# Fitting a nanobody to the strands and loops of a STAS domain

How does a binder cover a surface that mixes hydrophobic side chains, charged groups and exposed backbone? Burying nonpolar atoms is generally favorable, but a polar group taken out of water needs a new partner. A site on a STAS domain-containing protein from Spongiibacteraceae poses this problem for a nanobody. All structures here, and all verdicts on whether binding rises, falls or holds, are computed rather than measured.

Target: MIAGKILAADHQGTFVIKLVGDVRLTLCTTIDDYFDTMFCCTNFVGVVIDLSAVEGIDSTSLGLLAKLAIRAKRTYQLMPIVWCPNPDILRLLESMGFHQIFDIREALELTNEELDELAVKAADEASTRSKIIEAHRVLMNMNEKNRETFASLMSTLETC

Starting nanobody: QVQLVESGGRLVQTGGSLRLSCAASGDTFSSLNMGWFRQAPGKEREFVAAINSDGAIKYYADSVAGRFTISRDNAKNTVALQMNSLKPEDTAIYYCAAGRRFFQRGTADYWGQGTQVTVSS

Computed backbone of the complex, before any changes:
């Protein structure tokens, strides 16, 4: 049973990426590959990450979002918008320092009629492990609190 | 080139409503993001609201969320800001803005001259 899903649209270089439900590391290849496609766009205007339908999100997925924000800042000097009306998810984002790399909004209006669900991409165990490690390195490099939070997990991942 | 002309600013009572309009000239309006910024006396210009080129995405400053609504009409080359439940802290010069990327910290490619909104207590 698939709990989480990703929908996306390109509005003339304005990208909308919507995460729905219980977003887990099983979507990490799908998310990361879409980001690569998005950054190949010559008309890039900006990106909105819609978290309004998220029920849960794991640290791997958060790390991939952080990777996106760092890349957007480096490439375009632009801070992506995150729409996050859920106060529990917002608190999680703020606890990780996401307010420093995203323009987090409680108020945003989107049309859902133009979003297409992304097909979940199969990935082998080694590729998935590599993305998990990378995502957590990104989180850990954001601040000292995150480094402490994920140190034990990262030690485990790197020794197996 | 794009020229922006705001209208509709005036004196209103606290709790009142006001609609600002911005007329744009130029063939590229439908490819531009449009927005509103405001500047109170002695303060830096701050973001209020924005709408992307096809109108699919509207976003707001937290201070105006739920009270202000941005809209655009690409056939008429206009953008509007509906302001409800006005407060004295909404008193400012309101500027229409246009650009090719999302607005960040007052960065826009084109600016209007501004229209004064005053909210009395």
């Amino acid at each position: 049973m698939i709990a989480g899903k990703i929908l996306a649209a390109d509005h003339q270089g304005t990208f909308v990426i919507k995460l729905v439900g219980d977003v887990r590391l099983t979507l990490c290849t799908t998310i990361d590959d879409y980001f690569d496609t998005m950054f190949c766009c010559t008309n890039f205007v900006g990106v909105v990450i819609d978290l309004s339908a998220v029920e849960g999100i794991d640290s791997t997925s958060l790390g991939l979002l952080a990777k996106l924000a760092i890349r957007a800042k480096r490439t375009y000097q632009l801070m992506p918008i995150v729409w996050c009306p859920n106060p529990d998810i917002l608190r999680l984002l703020e606890s990780m320092g996401f307010h420093q790399i995203f323009d987090i909004r409680e108020a945003l209006e989107l049309t859902n009629e133009e979003l297409d669900e992304l097909a979940v991409k199969a990935a082998d165990e080694a590729s998935t492990r590599s993305k998990i490690i990378e995502a957590h390195r990104v989180l850990m490099n954001m601040n000292e609190k995150n480094r402490e939070t994920f140190a034990s997990l990262m030690s485990t991942l790197e020794t197996c | 080139q794009v020229q922006l002309v705001e209208s509709g600013g005036r004196l209103v009572q606290t709790g009142g409503s006001l609609r600002l309009s911005c007329a744009a000239s130029g063939d590229t309006f439908s490819s531009l993001n449009m927005g509103w910024f405001r500047q109170a006396p002695g303060k830096e210009r701050e973001f209020v609201a924005a709408i992307n080129s096809d109108g699919a995405i509207k976003y707001y400053a937290d201070s105006v969320a739920g009270r202000f609504t941005i809209s655009r009409d690409n056939a008429k080359n206009t953008v509007a800001l509906q302001m409800n439940s006005l407060k004295p802290e909404d008193t400012a010069i309101y500027y229409c803005a246009a650009g090719r990327r999302f607005f960040q910290r007052g960065t826009a490619d084109y600016w209007g001259q501004g229209t004064q909104v005053t909210v009395s207590s």

Numbering is sequential along each chain and follows no antibody scheme. The nanobody engages the target mainly through its CDR2 and CDR3 loops. In each round, a script makes substitutions in the parent, the best design so far.

## Round 1: Phe102His/Gln104His

Q: What happens when Phe102His/Gln104His puts two histidines into CDR3?

A: The pair comes out ahead in the prediction and becomes the parent. Phe102 lay against target Thr14, Val45 through Val48, and Ile81. His102 keeps the backbone hydrogen bond to target Val45, leaves Thr14 and Val48, reaches Leu78, and adds hydrogen bonds to the backbone of Val47 and Met79. His104 stays against target Met79, trading glutamine's hydrogen bond there for contact with Leu78. A polar ring may suit this exposed backbone, but neither substitution can be credited alone.

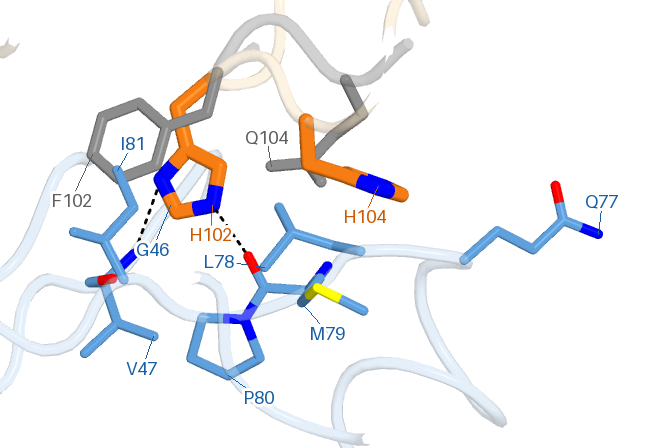
Phe102His/Gln104His, with old side chains in gray, new ones in orange, and target residues including Val47, Leu78 and Met79 in blue. Only one of the repeated predictions is pictured each time, with dashes for its possible hydrogen bonds; the discussion ignores those that don't recur across predictions.

## Round 2: Ser53Trp

Q: How does Ser53Trp, a much larger side chain in CDR2, fare?

A: Predicted affinity is lower. Serine's hydrogen bond to target Gln12 gives way to simple packing, and binder Asp54, Ala56 and Ile57 all lose contacts. The bulky ring probably disturbs how the loop sits.

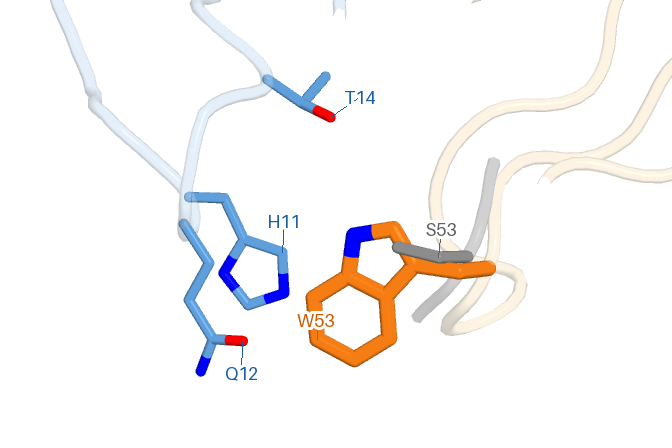
Ser53Trp beside target His11, Gln12 and Thr14.

## Round 3: Tyr59Leu

Q: What does Tyr59Leu, an exchange of aromatic for aliphatic in CDR2, do?

A: It comes out behind in the prediction. Leucine touches target Ile81 and Leu108 as tyrosine did, while in CDR3, contacts with target Val45 and Val47 are lost. The local contacts leave the result unexplained, though a broad ring may cover these side chains better.

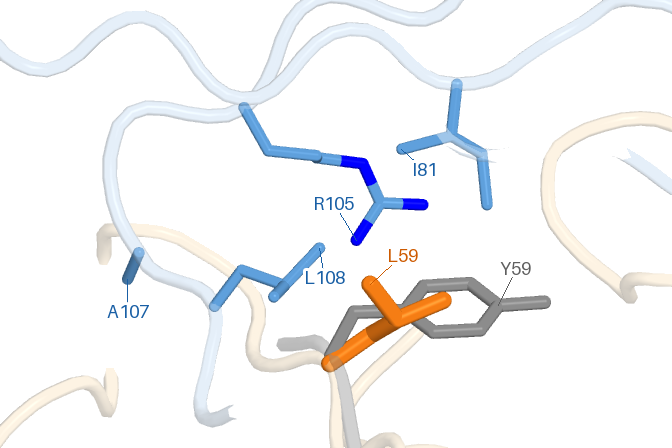
Tyr59Leu with target Ile81, Arg105 and Leu108.

## Round 4: Ser53Trp/Arg100Tyr

Q: What if Ser53Trp/Arg100Tyr adds rings to both CDR2 and CDR3?

A: Predicted affinity is far lower, and the complex cannot be modelled reliably. In the parent, Ser53 hydrogen-bonds to target Gln12 and Arg100 rests on target Val45. The drop exceeds that of Ser53Trp alone, suggesting that Arg100Tyr adds a cost in this pairing.

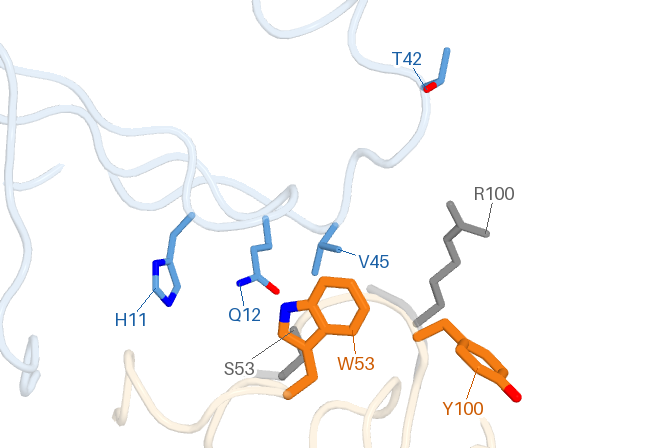
Ser53Trp/Arg100Tyr with target His11, Gln12, Thr42 and Val45.

## Round 5: Asp54Leu/His104Thr

Q: Where does Asp54Leu/His104Thr, removing a CDR2 charge and a CDR3 ring, leave the design?

A: Behind the parent in the prediction. Leu54 still touches target His11 and Gln12 but cannot make aspartate's hydrogen bond to His11, and binder Ser53 loses its bond to target Gln12. Thr104 retains target Leu78 and Met79. Lost polar pairing may contribute, although the two substitutions are not separated.

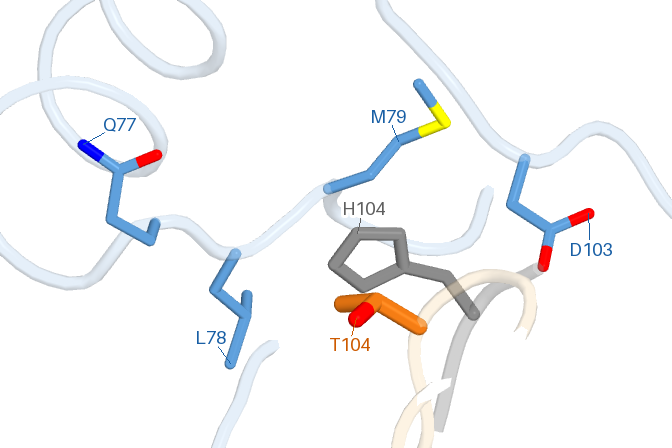
His104Thr near target Leu78, Met79 and Asp103.

## Round 6: His102Leu

Q: How does His102Leu, making this CDR3 side chain nonpolar, compare?

A: Predicted affinity is about the same, and the parent stays. Leucine gives up histidine's hydrogen bonds, keeps target Gly46 and Ile81, and reaches Thr14. Those bonds therefore appear dispensable, perhaps because nonpolar burial compensates for them.

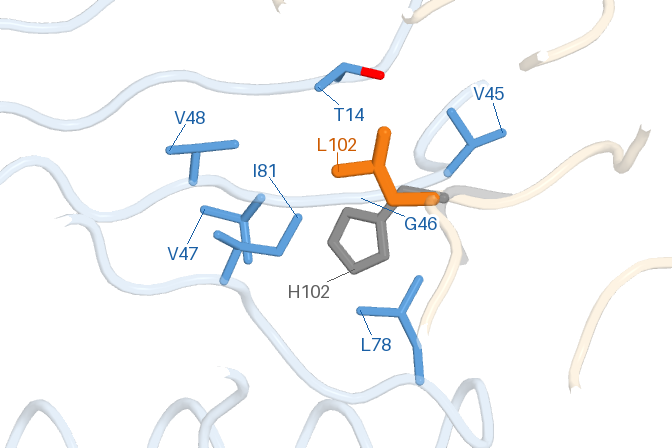
His102Leu among target Thr14, Gly46, Val47 and Ile81.

## Round 7: Ile57Leu/Tyr59Asn

Q: What follows from Ile57Leu/Tyr59Asn, both in CDR2?

A: This variant comes out behind in the prediction. Leu57 keeps target Leu110 but shifts from Thr14 and Val16 to Val48 and Leu108. Asn59 gains a hydrogen bond to target Arg105 and loses Ile81. Given round 3, the missing tyrosine ring is a plausible cause, though it is not isolated here.

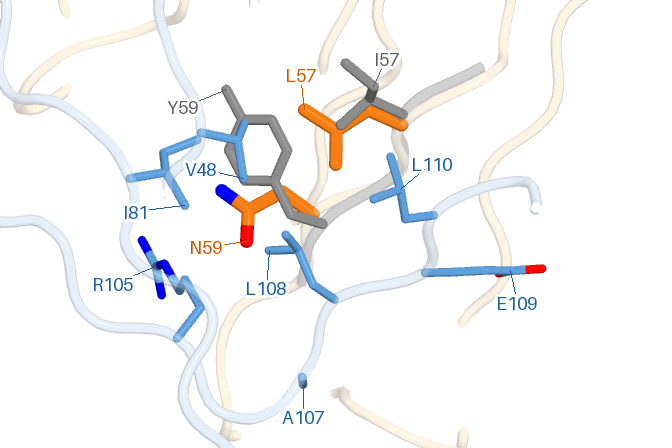
Ile57Leu/Tyr59Asn with target Val48, Ile81, Arg105, Leu108 and Leu110.

## Round 8: Arg101Phe/His102Arg

Q: What happens when Arg101Phe/His102Arg moves a positive charge one step along CDR3?

A: The design falls far behind in the prediction. Phe101 still meets target Val45, Tyr76 and Leu78, without arginine's hydrogen bond to the Tyr76 backbone. Arg102 loses target Gly46, Val47 and Leu78. A long, charged side chain may fit poorly in that largely nonpolar spot, but either substitution could be responsible.

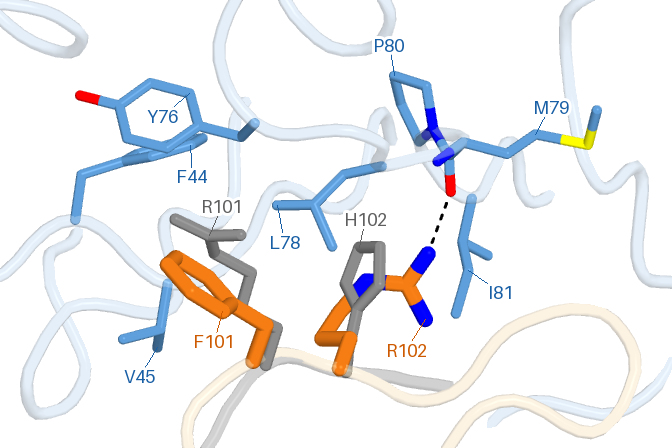
Arg101Phe/His102Arg with target Val45, Tyr76, Leu78, Met79 and Ile81.

## Round 9: Ile57Lys/Arg101Lys

Q: How does Ile57Lys/Arg101Lys, with a lysine each in CDR2 and CDR3, fare?

A: Its predicted affinity is far lower, with no dependable placement on the target. The parent's Ile57 lies against target Thr14, Val16 and Leu110, none of which can balance a charge. Lys101 preserves the charge of Arg101, which sits by target Tyr76, but has fewer hydrogen-bond donors. This pair alone cannot apportion the loss.

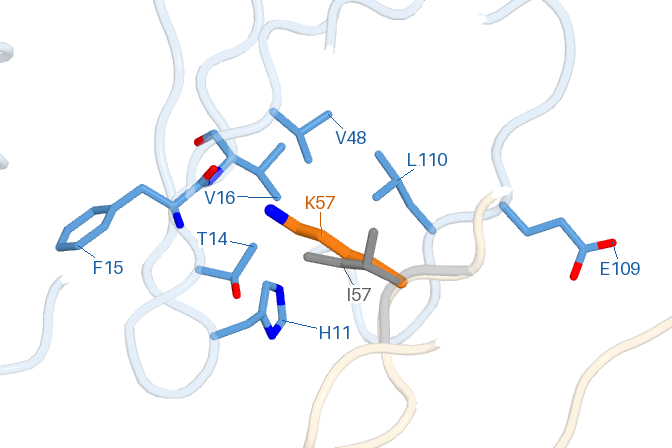
Ile57Lys from the double variant, overlaid on the parent's pose near target Thr14, Val16 and Leu110.

## Round 10: Ile57Lys

Q: What does Ile57Lys do by itself?

A: It also comes out far behind in the prediction, again without a trustworthy model of the complex. This substitution is thus enough for a large loss, probably because it brings a charge onto the hydrophobic strand surface around target Val16 and Leu110.

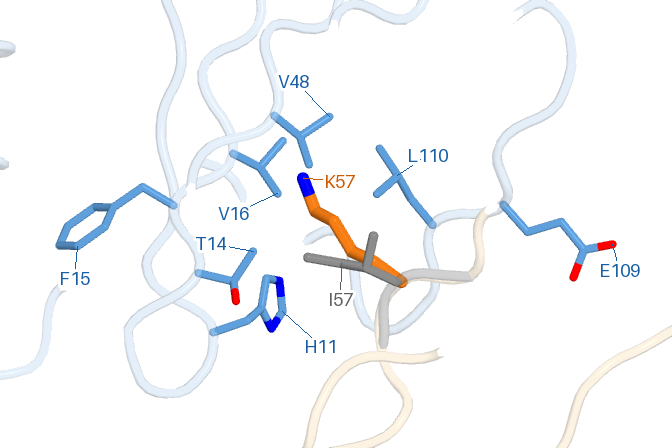
Ile57Lys overlaid on the parent's pose, with target Thr14, Val16, Val48 and Leu110.

## Round 11: Tyr59Leu/Phe103Asp

Q: What if Tyr59Leu/Phe103Asp replaces a ring in both CDR2 and CDR3?

A: Predicted affinity is lower. Leu59 keeps target Ile81 and Leu108, and binder position 103 only grazes the target with either side chain. Neighboring binder residues Arg101 and His102 lose some packing. Since Tyr59Leu already trails alone, little can be inferred about the aspartate.

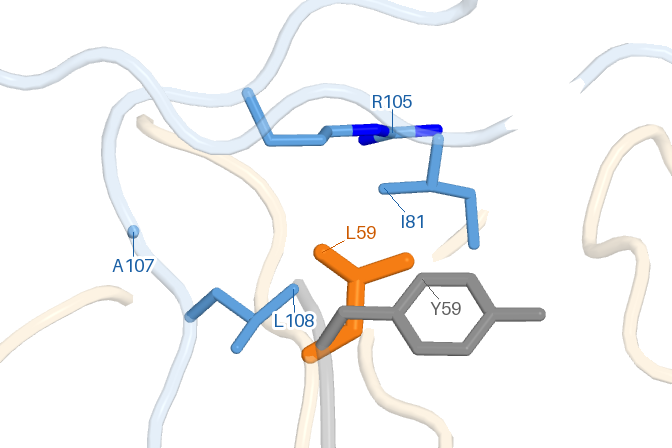
Tyr59Leu from the double variant, beside target Ile81, Arg105 and Leu108.

## Round 12: Ile57Ala

Q: How does Ile57Ala, small and uncharged, change the picture in CDR2?

A: The prediction puts it far behind the parent and leaves its placement uncertain. A methyl group is unlikely to span target Thr14, Val16 and Leu110 as isoleucine does. Together with the lysine result, this suggests a need for nonpolar bulk.

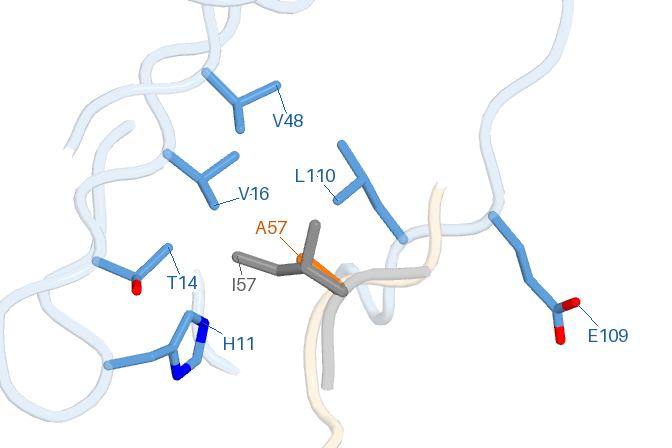
Ile57Ala with target Thr14, Val16 and Leu110.

## Round 13: Ile57Leu/His102Ile

Q: What comes of Ile57Leu/His102Ile, with branched nonpolar side chains in both loops?

A: It runs about level in the prediction, so the parent is retained. Leu57 again settles on target Val48, Leu108 and Leu110. Ile102 keeps the backbone bond to target Val45 and contact with Gly46, Leu78 and Ile81, without histidine's other hydrogen bonds. Both positions seem to accept such side chains, unless opposing effects cancel.

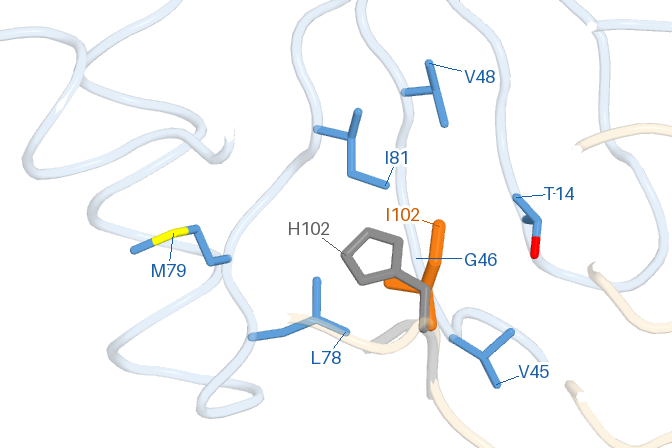
His102Ile near target Val45, Gly46, Leu78 and Ile81.

## Round 14: Asn33Phe/Asp54Ser

Q: What happens when Asn33Phe/Asp54Ser enlarges a CDR1 residue and shrinks one in CDR2?

A: The result is lower predicted affinity. Phe33 lies against target Thr14 and Val45, where asparagine made little contact. Ser54 loses the hydrogen bond to target His11 and scarcely reaches Gln12. The cost could come from that loss or from crowding by the new ring.

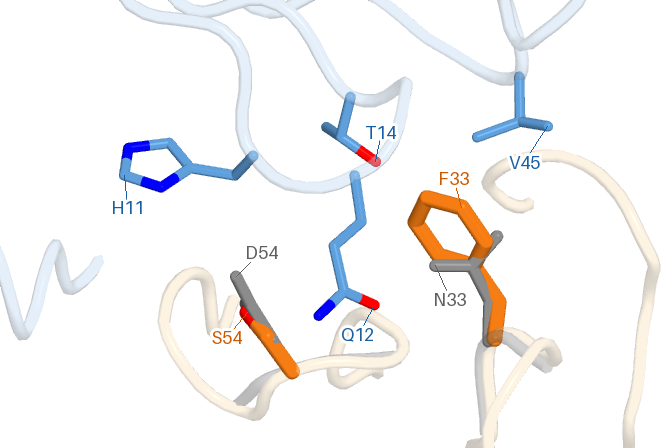
Asn33Phe/Asp54Ser with target His11, Gln12, Thr14 and Val45.

## Round 15: Phe103Leu

Q: How does Phe103Leu, a smaller nonpolar side chain in CDR3, fare?

A: Predicted affinity is higher, and this becomes the parent. The phenylalanine only brushed target Asp103, and leucine only brushes target Ile81. Next door, binder His104 moves from target Leu78 to target Asp103. The benefit may be indirect, through a change in how the loop sits.

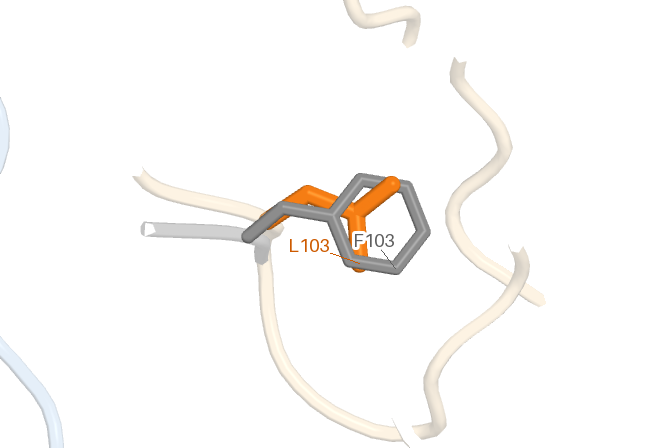
Phe103Leu, with no target residue close enough to be drawn.

## Round 16: Asn33Ser

Q: What does Asn33Ser, a shorter polar side chain in CDR1, do?

A: It comes out ahead in the prediction and is carried forward. Asparagine skimmed target Thr14 and Val45, and serine skims only Val45. Elsewhere, binder Arg105 gains a hydrogen bond to the backbone of target Phe102. Serine's own contacts do not explain the gain, though its smaller size may give CDR3 room to settle.

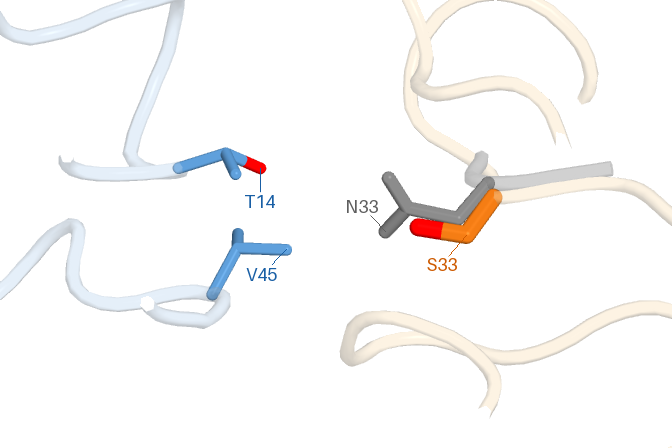
Asn33Ser near target Thr14 and Val45.

## Round 17: Ser30Asn

Q: What about Ser30Asn, a longer polar side chain elsewhere in CDR1?

A: Predicted affinity is essentially unchanged, and the parent stays. Both side chains hardly reach target Gln12, consistent with a position on the rim of the interface.

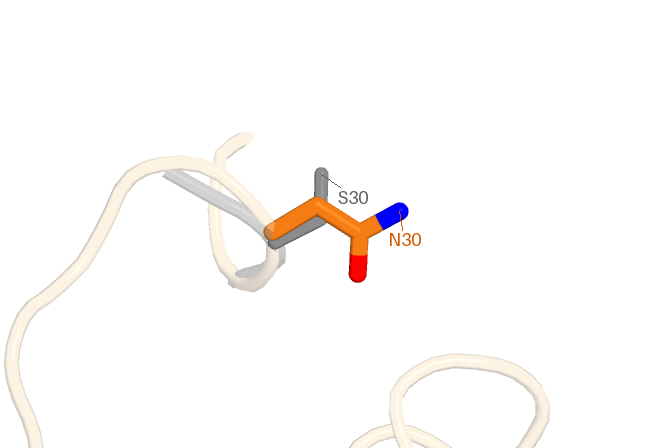
Ser30Asn, with no target residue near enough to show.

## What this target wants from a binder

The best design overall comes from round 16 and carries Asn33Ser/Phe102His/Phe103Leu/Gln104His. It is far ahead of the start in the prediction, and its interface is modelled with confidence.

Final nanobody: QVQLVESGGRLVQTGGSLRLSCAASGDTFSSLSMGWFRQAPGKEREFVAAINSDGAIKYYADSVAGRFTISRDNAKNTVALQMNSLKPEDTAIYYCAAGRRHLHRGTADYWGQGTQVTVSS

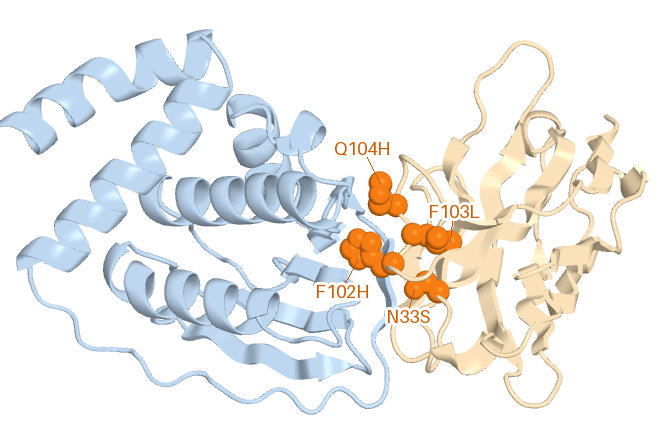
The whole final complex, with the target in pale blue, the binder in pale orange, and side chains that differ from the start as orange spheres.

In and beside CDR2, the modelled binder pairs the backbone of Ala56, Lys58 and Tyr60 with target Thr111, Glu109 and Ala107. Along this stretch, the predictions favor a branched hydrophobic side chain at binder position 57 and tyrosine at 59, over target Ile81 and Leu108. They also favor keeping polar Ser53 near target Gln12, and probably Asp54, which is changed only in pairs.

In CDR3, binder Arg101, His102 and Arg105 hydrogen-bond to target backbone, while His104 rests on target Met79 and Asp103. Binder position 102 does about as well with leucine, or with isoleucine alongside Leu57. At the margins, the predictions favor the smaller Ser33 and Leu103, although neither makes much direct contact.

The predictions argue most clearly against lysine or alanine at binder position 57, and also against tryptophan at 53, loss of the ring at 59, and moving arginine from 101 to 102 with phenylalanine left in its place.